# Fitting a Minibinder to a Deinococcus Antioxidant Protein

A tryptophan sits in a loop of the target, just ahead of two helical prolines, presenting the broadest ring an amino acid can offer. Nearby lie a proline-rich loop and a short strand. This site belongs to a Deinococcus protein of the alkyl hydroperoxide reductase/thiol-specific antioxidant/Mal allergen family, and the binder is a 65-residue miniprotein.

Target sequence: MLSTLVALTALQVAPPLRVRDDAGRARLVKPTTRPLLLSFWATWCPPCREELPRLAEAARGGRVQVLAVNYGESPAQVRAYLKRAGLGALPVAFAGPAELNAWPLPGLPASALVDTRGALKAVQYGPLGAAQLKRWLDALPR

Starting binder: EKVIYELPNGYKAKVSIEKRDDYYVFYITFFRRGKVEKKVVVYSPNPEAPTKESVIKVLEYFVLQ

The two are predicted to dock like this:
Amino acid sequence: MLSTLVALTALQVAPPLRVRDDAGRARLVKPTTRPLLLSFWATWCPPCREELPRLAEAARGGRVQVLAVNYGESPAQVRAYLKRAGLGALPVAFAGPAELNAWPLPGLPASALVDTRGALKAVQYGPLGAAQLKRWLDALPR
Amino acid sequence: EKVIYELPNGYKAKVSIEKRDDYYVFYITFFRRGKVEKKVVVYSPNPEAPTKESVIKVLEYFVLQ
Repeated sequence: MLSTLVALTALQVAPPLRVRDDAGRARLVKPTTRPLLLSFWATWCPPCREELPRLAEAARGGRVQVLAVNYGESPAQVRAYLKRAGLGALPVAFAGPAELNAWPLPGLPASALVDTRGALKAVQYGPLGAAQLKRWLDALPR
Repeated sequence: EKVIYELPNGYKAKVSIEKRDDYYVFYITFFRRGKVEKKVVVYSPNPEAPTKESVIKVLEYFVLQ
């Protein structure tokens, strides 16, 4: 029995993810030519806040698209927080319970890695530490 | 305060739930065969009060992976 067992048990098509931009316009999130690193967070969630600098660093690294999906907060409040934290360039979108219903998120923070074919390669509930993020990035093709 | 949950594959979980204004915090210690396996803190944005069933769903995510 070959490694397809691992793919069948660990890989699924990522659920649809609709997000809103700062103006409230909806869009469907899809990976393009790079894998997509999703982070689900809120400003009231201390471990979420603690990992944001690592996400910003990963975004600059170019190995993945990064999208920090804010749970249920207003764009103005979130943007003010990010500016104060020195993270104004972090790619962010906005979603609430209705948009996230298809994602089996037990809580925040949560992170997901989606490959360019839309397969859900990995999920982490709880803080995504530097070592785990490195393992995710190292496992990507390049 | 702390509730013990029996889970598949020989796991047990000790759960403490703290209510905040608009969310809940679950402090979870997983045990298997009497030993601590891991500790997880889950910040749940669900505004509805946790039920035994909703807590079990969260716990099973970590065990049935």

Every structure and outcome here is computed by a model, and nothing is measured in the laboratory. Each step makes one or more swaps in the best design so far and is compared with that design.

## Step 1: Y43W

Binder Tyr43, on the fourth strand, lies against target Trp44, Cys45, Pro46, Pro47 and Leu108, and shares a backbone hydrogen bond with Leu108. For Y43W, predicted binding is lower, so tyrosine stays. The model cannot place the variant confidently. The larger ring may crowd the prolines and disturb the backbone pairing.

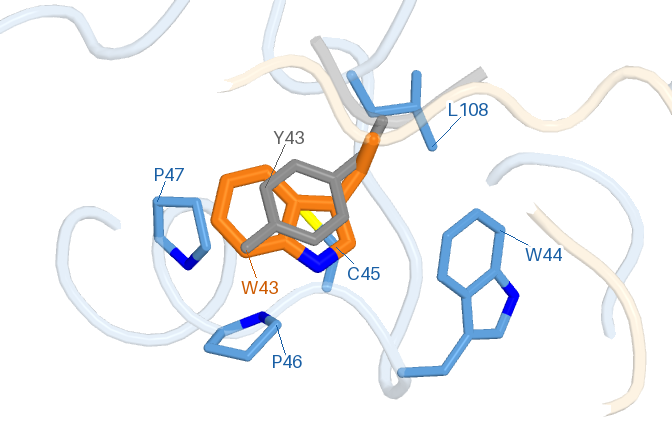
Y43W beside target Trp44, Pro46, Pro47 and Leu108, with the old side chain gray, the new one orange and target residues blue. Each close-up shows one of several predicted models, with close polar atoms joined by dashes; the text follows the consensus of the predictions, so the two can differ.

## Step 2: Y23F and V41T

Binder Tyr23, on the third strand, touches target Trp44, while Val41 on the fourth has no lasting contact. With Y23F and V41T in place, the target is predicted to be engaged far better than by the starting design. Both swaps carry forward.

Phe23 adds target Pro46, and Thr41 grazes Gly126 and Pro127. The binder shifts: its Val40 reaches target Tyr125, and its Val42 and Ser54 reach Pro106, while Tyr43, Pro45 and Phe62 each lose a contact. Shedding the hydroxyl may suit the nonpolar rings, but neither swap can be credited alone.

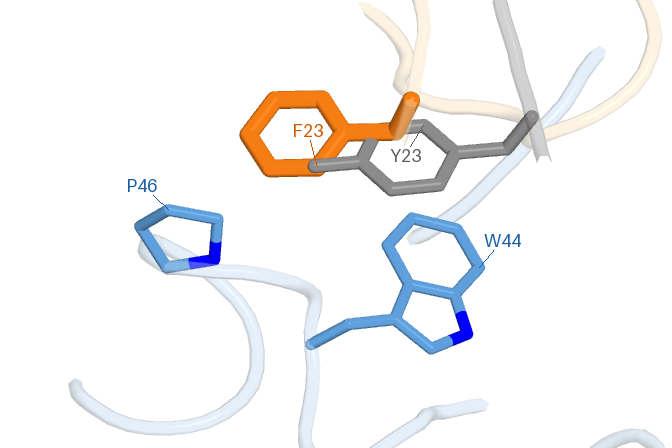
Y23F with target Trp44 and Pro46.

## Step 3: L64F

Leu64, in the binder's tail, has no steady partner on the target. With L64F in place, the modelled binder appears to fall far short of the best design so far, and the swap is dropped. No reliable arrangement emerges, and the contacts do not explain why.

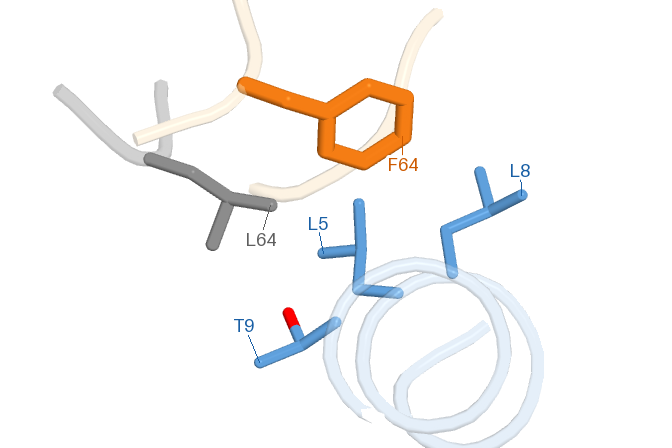
L64F overlaid near target Leu5, Leu8 and Thr9.

## Step 4: F23I and L64Y

Binder Phe23 rests on target Trp44 and Pro46, and Leu64 is free. The binder bearing F23I and L64Y is predicted to stick about as well as the best design so far, which remains in place.

Ile23 keeps only Trp44, and Tyr64 brushes target Leu5 and Leu8. Binder Val42 gains target Leu108 as Tyr43 loses Trp44. Position 23 may not need a ring, although the swaps could offset each other.

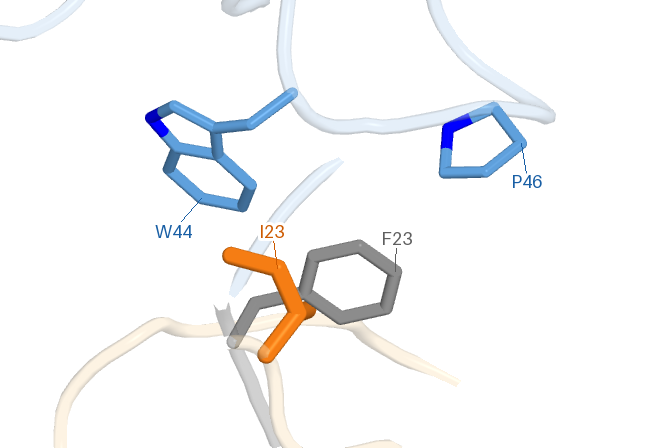
F23I with target Trp44 and Pro46.

## Step 5: V42K

Binder Val42, on the fourth strand, sits against target Pro106 and Gly107. For V42K, computed binding is far lower, and valine stays. The model finds no trustworthy placement. A long, charged side chain probably fits badly against this tight, uncharged stretch of loop.

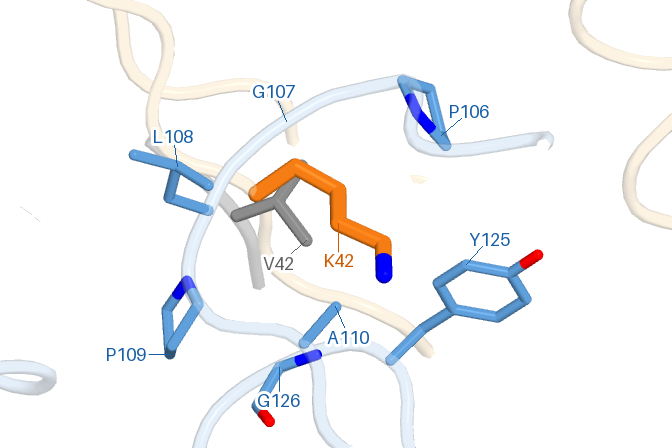
V42K with target Pro106, Gly107, Leu108 and Tyr125.

## Step 6: E53N and E60S

Both glutamates are on the binder's helix, where Glu53 touches target Pro104 and Glu60 has no regular contact. With E53N and E60S in place, the target is predicted to be engaged far worse than by the best design so far. Neither is kept.

Neither new residue holds the target, and the binder slides, losing the contacts from Phe23 to target Pro46, Val40 to Tyr125 and Val42 to Pro106. The starting contacts lost in step 2 return. Which swap causes this is unclear.

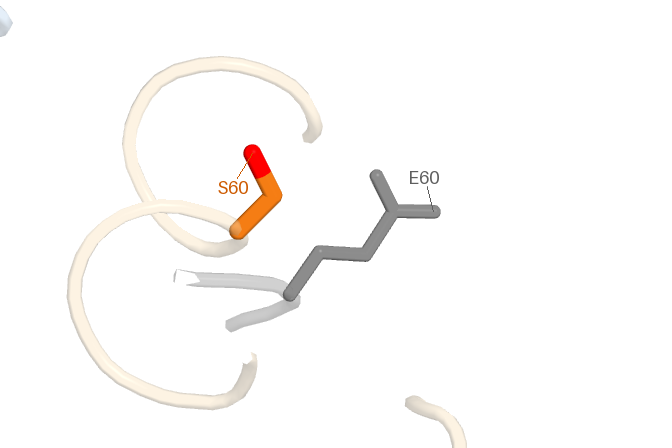
E60S, with the old binder overlaid and no target residue close enough to draw.

## Step 7: Y61M

Helical Tyr61 of the binder contacts target Ala122 and Val123 and hydrogen-bonds to the Val123 backbone. With Y61M in place, the binder appears in the prediction to underperform the best design so far by a wide margin, so tyrosine stays.

Met61 turns to target Pro104, Pro106 and Tyr125, and the binder slides as in step 6. Lacking a ring and a hydroxyl, methionine probably cannot hold the helix against the target's strand.

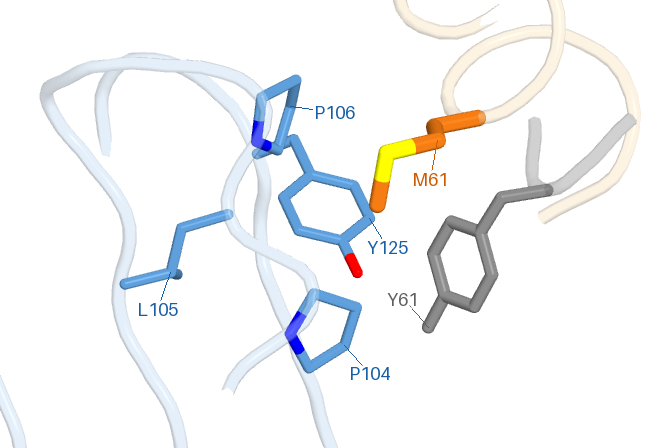
Y61M with target Pro104, Leu105, Pro106 and Tyr125.

## Step 8: V58L

Binder Val58, also on the helix, touches target Pro106 and Tyr125. The binder bearing V58L is expected to stick far worse than the best design so far and is set aside.

Leu58 keeps both partners, but binder Val42 loses Pro106, Tyr61 trades Val123 for Pro104, and Tyr43 regains Leu108. One extra carbon seems enough to displace the neighbours in a snug space.

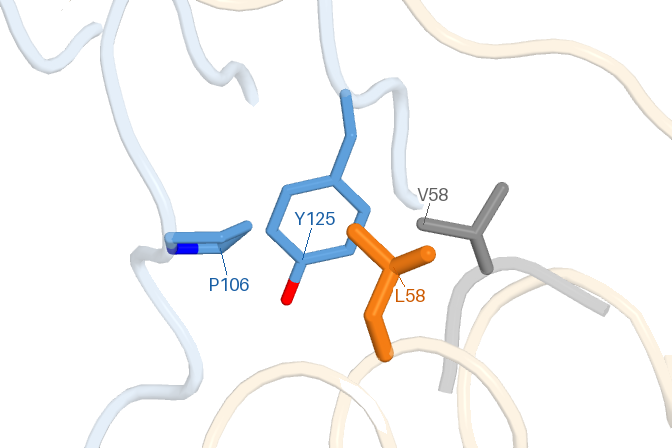
V58L with target Pro106 and Tyr125.

## Step 9: Y43K

Binder Tyr43 covers target Trp44 through Pro47 and retains its backbone bond to Leu108. For Y43K, predicted binding is far lower, and the swap is discarded. The complex is too uncertain to read. Lysine probably cannot replace a flat ring against prolines, and the tryptophan result suggests that ring size matters too.

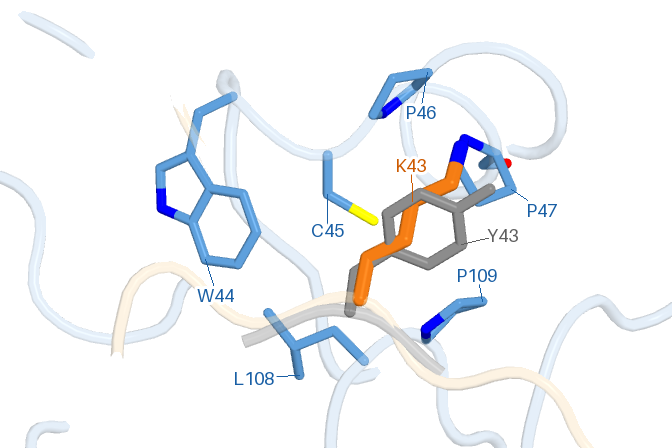
Y43K overlaid near target Trp44, Pro46, Pro47 and Leu108.

## Step 10: E60Q

Binder Glu60 makes no steady contact, and glutamine keeps its shape while removing its charge. With E60Q in place, the modelled target is engaged far worse than by the best design so far, so glutamate stays.

Gln60 is equally out of reach, yet the binder docks differently. Contacts offer no explanation, though the charge might act within the binder or over a distance.

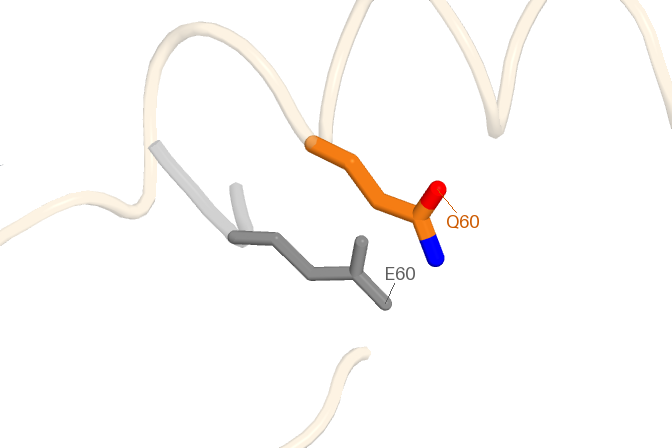
E60Q, with the old binder overlaid and no target residue near enough to show.

## Step 11: E60L and Y61M

Binder Glu60 stands clear of the target, while Tyr61 holds target Ala122 and Val123. With E60L and Y61M in place, the binder is predicted to trail the best design so far badly. Both are dropped.

Leu60 finds no partner, Met61 again meets Pro104, Pro106 and Tyr125, and the docking changes. Y61M is already costly alone, so this says little about leucine.

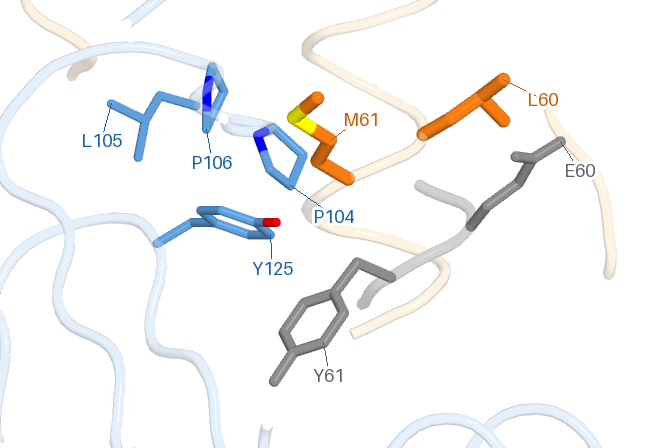
E60L and Y61M with target Pro104, Pro106 and Tyr125.

## Step 12: P8L and Y43R

Binder Pro8, on the first strand, has no stable contact, while Tyr43 spans target Trp44 through Pro47 and pairs with Leu108. The binder bearing P8L and Y43R is computed to stick far worse than the best design so far, and neither is retained. Its position is unresolved. Arginine may share lysine's mismatch with the prolines, but P8L could contribute.

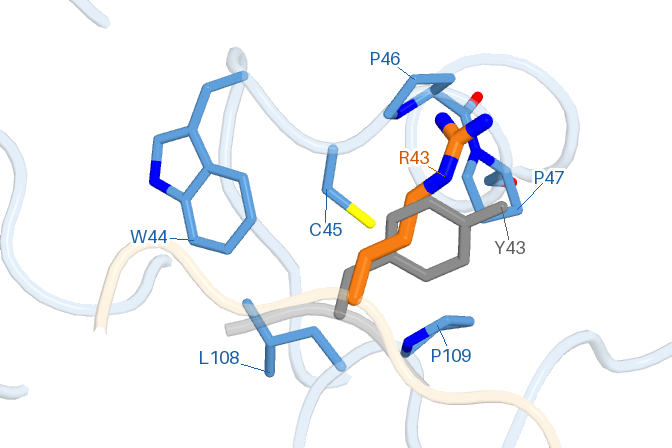
Y43R overlaid near target Trp44, Pro46, Pro47 and Leu108.

## Step 13: K57R

Binder Lys57 reaches from the helix to target Pro104. For K57R, predicted binding is higher, and arginine carries forward. Arg57 touches the same proline, so no new partner accounts for the gain. Its flat guanidinium group may cover the ring better while preserving the positive charge.

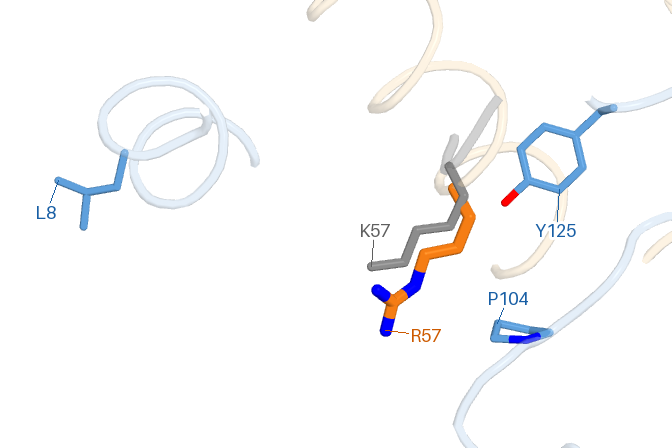
K57R with target Leu8, Pro104 and Tyr125.

## Step 14: F23W and S44E

Binder Phe23 contacts target Trp44 and Pro46, and binder Ser44, on the fourth strand, just skims that tryptophan. With F23W and S44E in place, the target is expected to be engaged far worse than by the best design so far. Both are rejected. No dependable complex forms in the model, and either the added bulk or the new charge could be responsible.

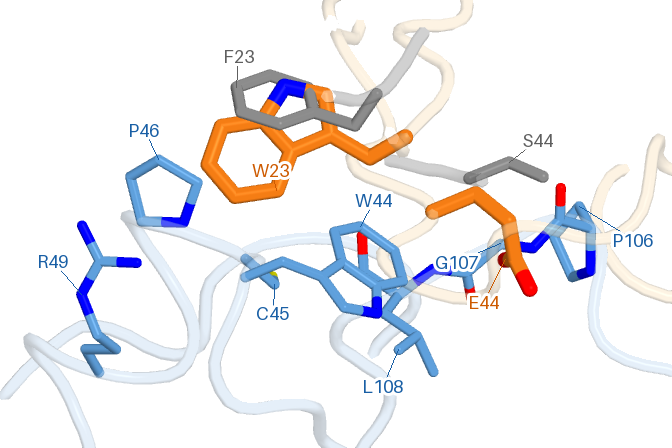
F23W and S44E overlaid near target Trp44, Pro46 and Arg49.

## Step 15: Y61M

In the design carrying Arg57, binder Tyr61 touches target Gln12, Leu120 and Val123. With Y61M in place, the modelled binder appears to lag far behind the best design so far, and tyrosine remains.

Met61 again moves to Pro104, Pro106 and Tyr125, and the binder shifts, losing the same contacts as in step 6. Tyrosine has no steady hydrogen bond here, so its reach toward Val123 is the likelier common explanation.

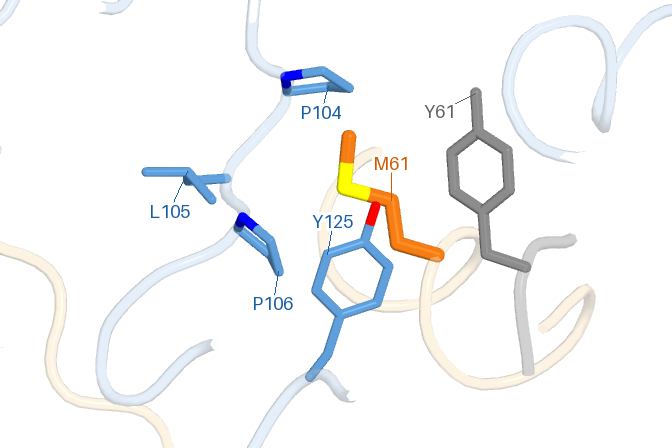
Y61M near target Pro104, Pro106 and Tyr125, with the old binder overlaid.

## Step 16: V42L and L64M

Binder Val42 fits against target Pro106, Gly107 and Leu108, while Leu64 grazes Gln12. The binder bearing V42L and L64M is predicted to stick worse than the best design so far, so neither stays.

Leu42 exchanges Leu108 for Tyr125, and Met64 meets target Val6. Binder Phe23 loses Pro46, and Glu53 and Ser54 lose Pro104. Leucine may prop the surfaces apart, though its effect is not isolated.

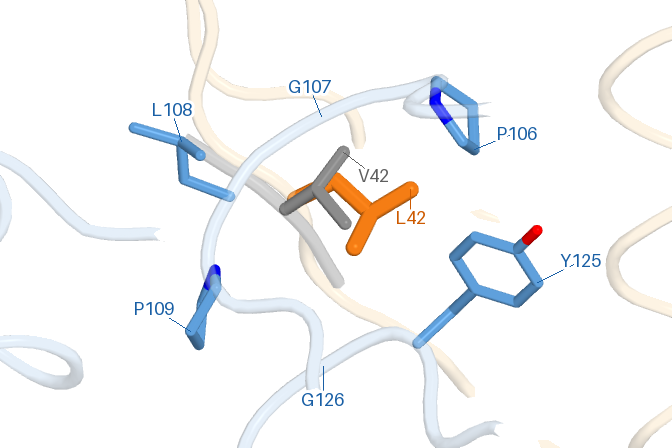
V42L with target Pro106, Gly107, Leu108 and Tyr125.

## Step 17: F23E and E53D

Binder Phe23 lies on target Trp44 and Pro46, and Glu53 on Pro104. For F23E with E53D, computed binding is far lower, and both are discarded. The model settles on no credible arrangement. A carboxylate against nonpolar rings is the likelier problem, but the shorter Asp53 may also matter.

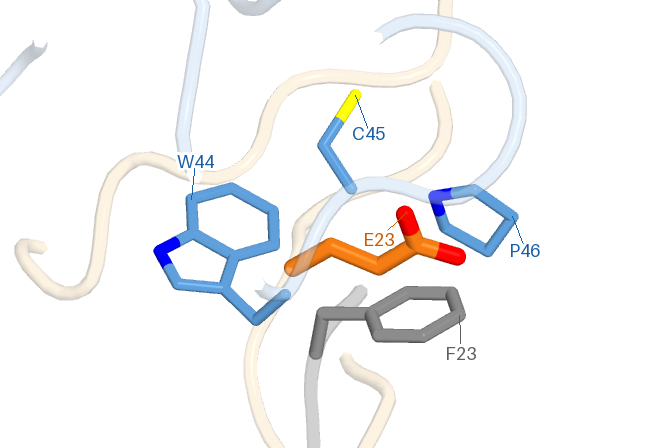
F23E overlaid near target Trp44, Cys45 and Pro46.

## Step 18: F23L and S54V

Binder Phe23 touches target Trp44 and Pro46, while helical Ser54 meets Pro104, Leu105 and Pro106. With F23L and S54V in place, the target is predicted to be engaged better than by the best design so far. Both carry forward.

Leu23 keeps Trp44, and Val54 keeps both prolines. Binder Ile28 gains Pro106 and Tyr61 gains Pro15 and Pro104, while Tyr43 loses Trp44 and Glu53 loses Pro104. Valine plausibly suits the prolines better than polar serine, though the credit belongs to the pair.

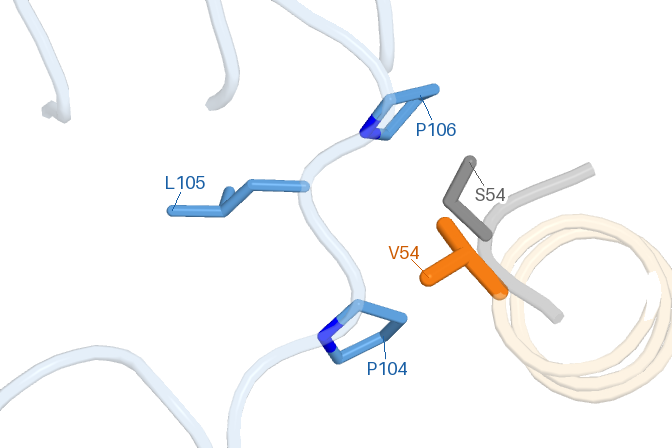
S54V with target Pro104, Leu105 and Pro106.

## Step 19: V58R and F62A

On the binder's helix, Val58 contacts target Pro106 and Tyr125, and Phe62 covers Val123, Gln124 and Tyr125. With V58R and F62A in place, the binder is predicted to fall well below the best design so far, and neither is kept. Its placement becomes unreliable. Arginine probably overfills a space that already resists leucine, while alanine removes a broad contact surface.

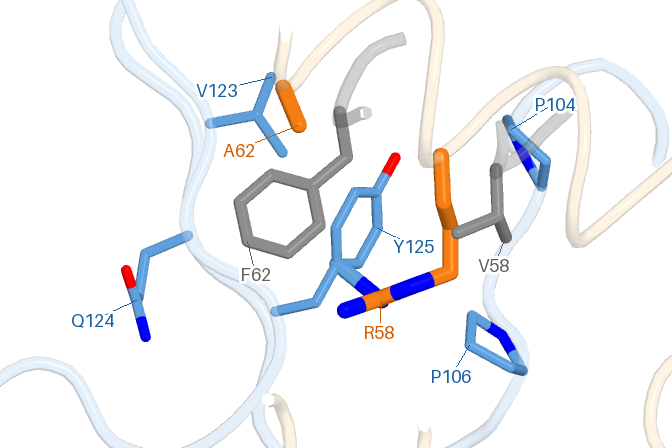
V58R and F62A with target Pro106, Val123, Gln124 and Tyr125.

## The resulting design

The best design overall comes from step 18 and differs from the start by Y23L, V41T, S54V and K57R. Its interface is modelled confidently, and its predicted binding is far better than the starting binder's.

Final binder: EKVIYELPNGYKAKVSIEKRDDLYVFYITFFRRGKVEKKVTVYSPNPEAPTKEVVIRVLEYFVLQ

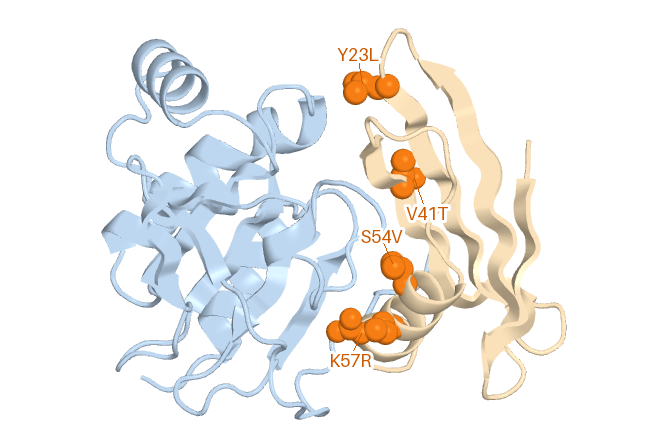
The whole final complex, with the target pale blue, the binder pale orange and side chains that differ from the start as orange spheres.

## What this target wants

The predictions favor compact, nonpolar side chains around target Pro106, which is surrounded by binder Ile28, Val42, Pro50, Val54 and Val58. Valine is preferred to leucine at binder position 58 and to lysine at 42.

On one side, they favor binder Tyr43 on target Pro46 and Pro47, with its backbone bonded to Leu108. Binder Pro45 and a medium-sized nonpolar residue at 23 cover target Trp44. On the other side, binder Tyr61 reaches target Val123 and its surroundings, while Phe62 and Val40 meet Tyr125. Arginine is favored at binder position 57, where in the final model it rests on target Pro104 and hydrogen-bonds to the Ala102 backbone.

The predictions argue against extra bulk or charge at binder positions 42, 43 and 58, and against methionine at 61. They also favor keeping Glu60 and avoiding phenylalanine at 64, so even a position with little target contact is not necessarily free to change.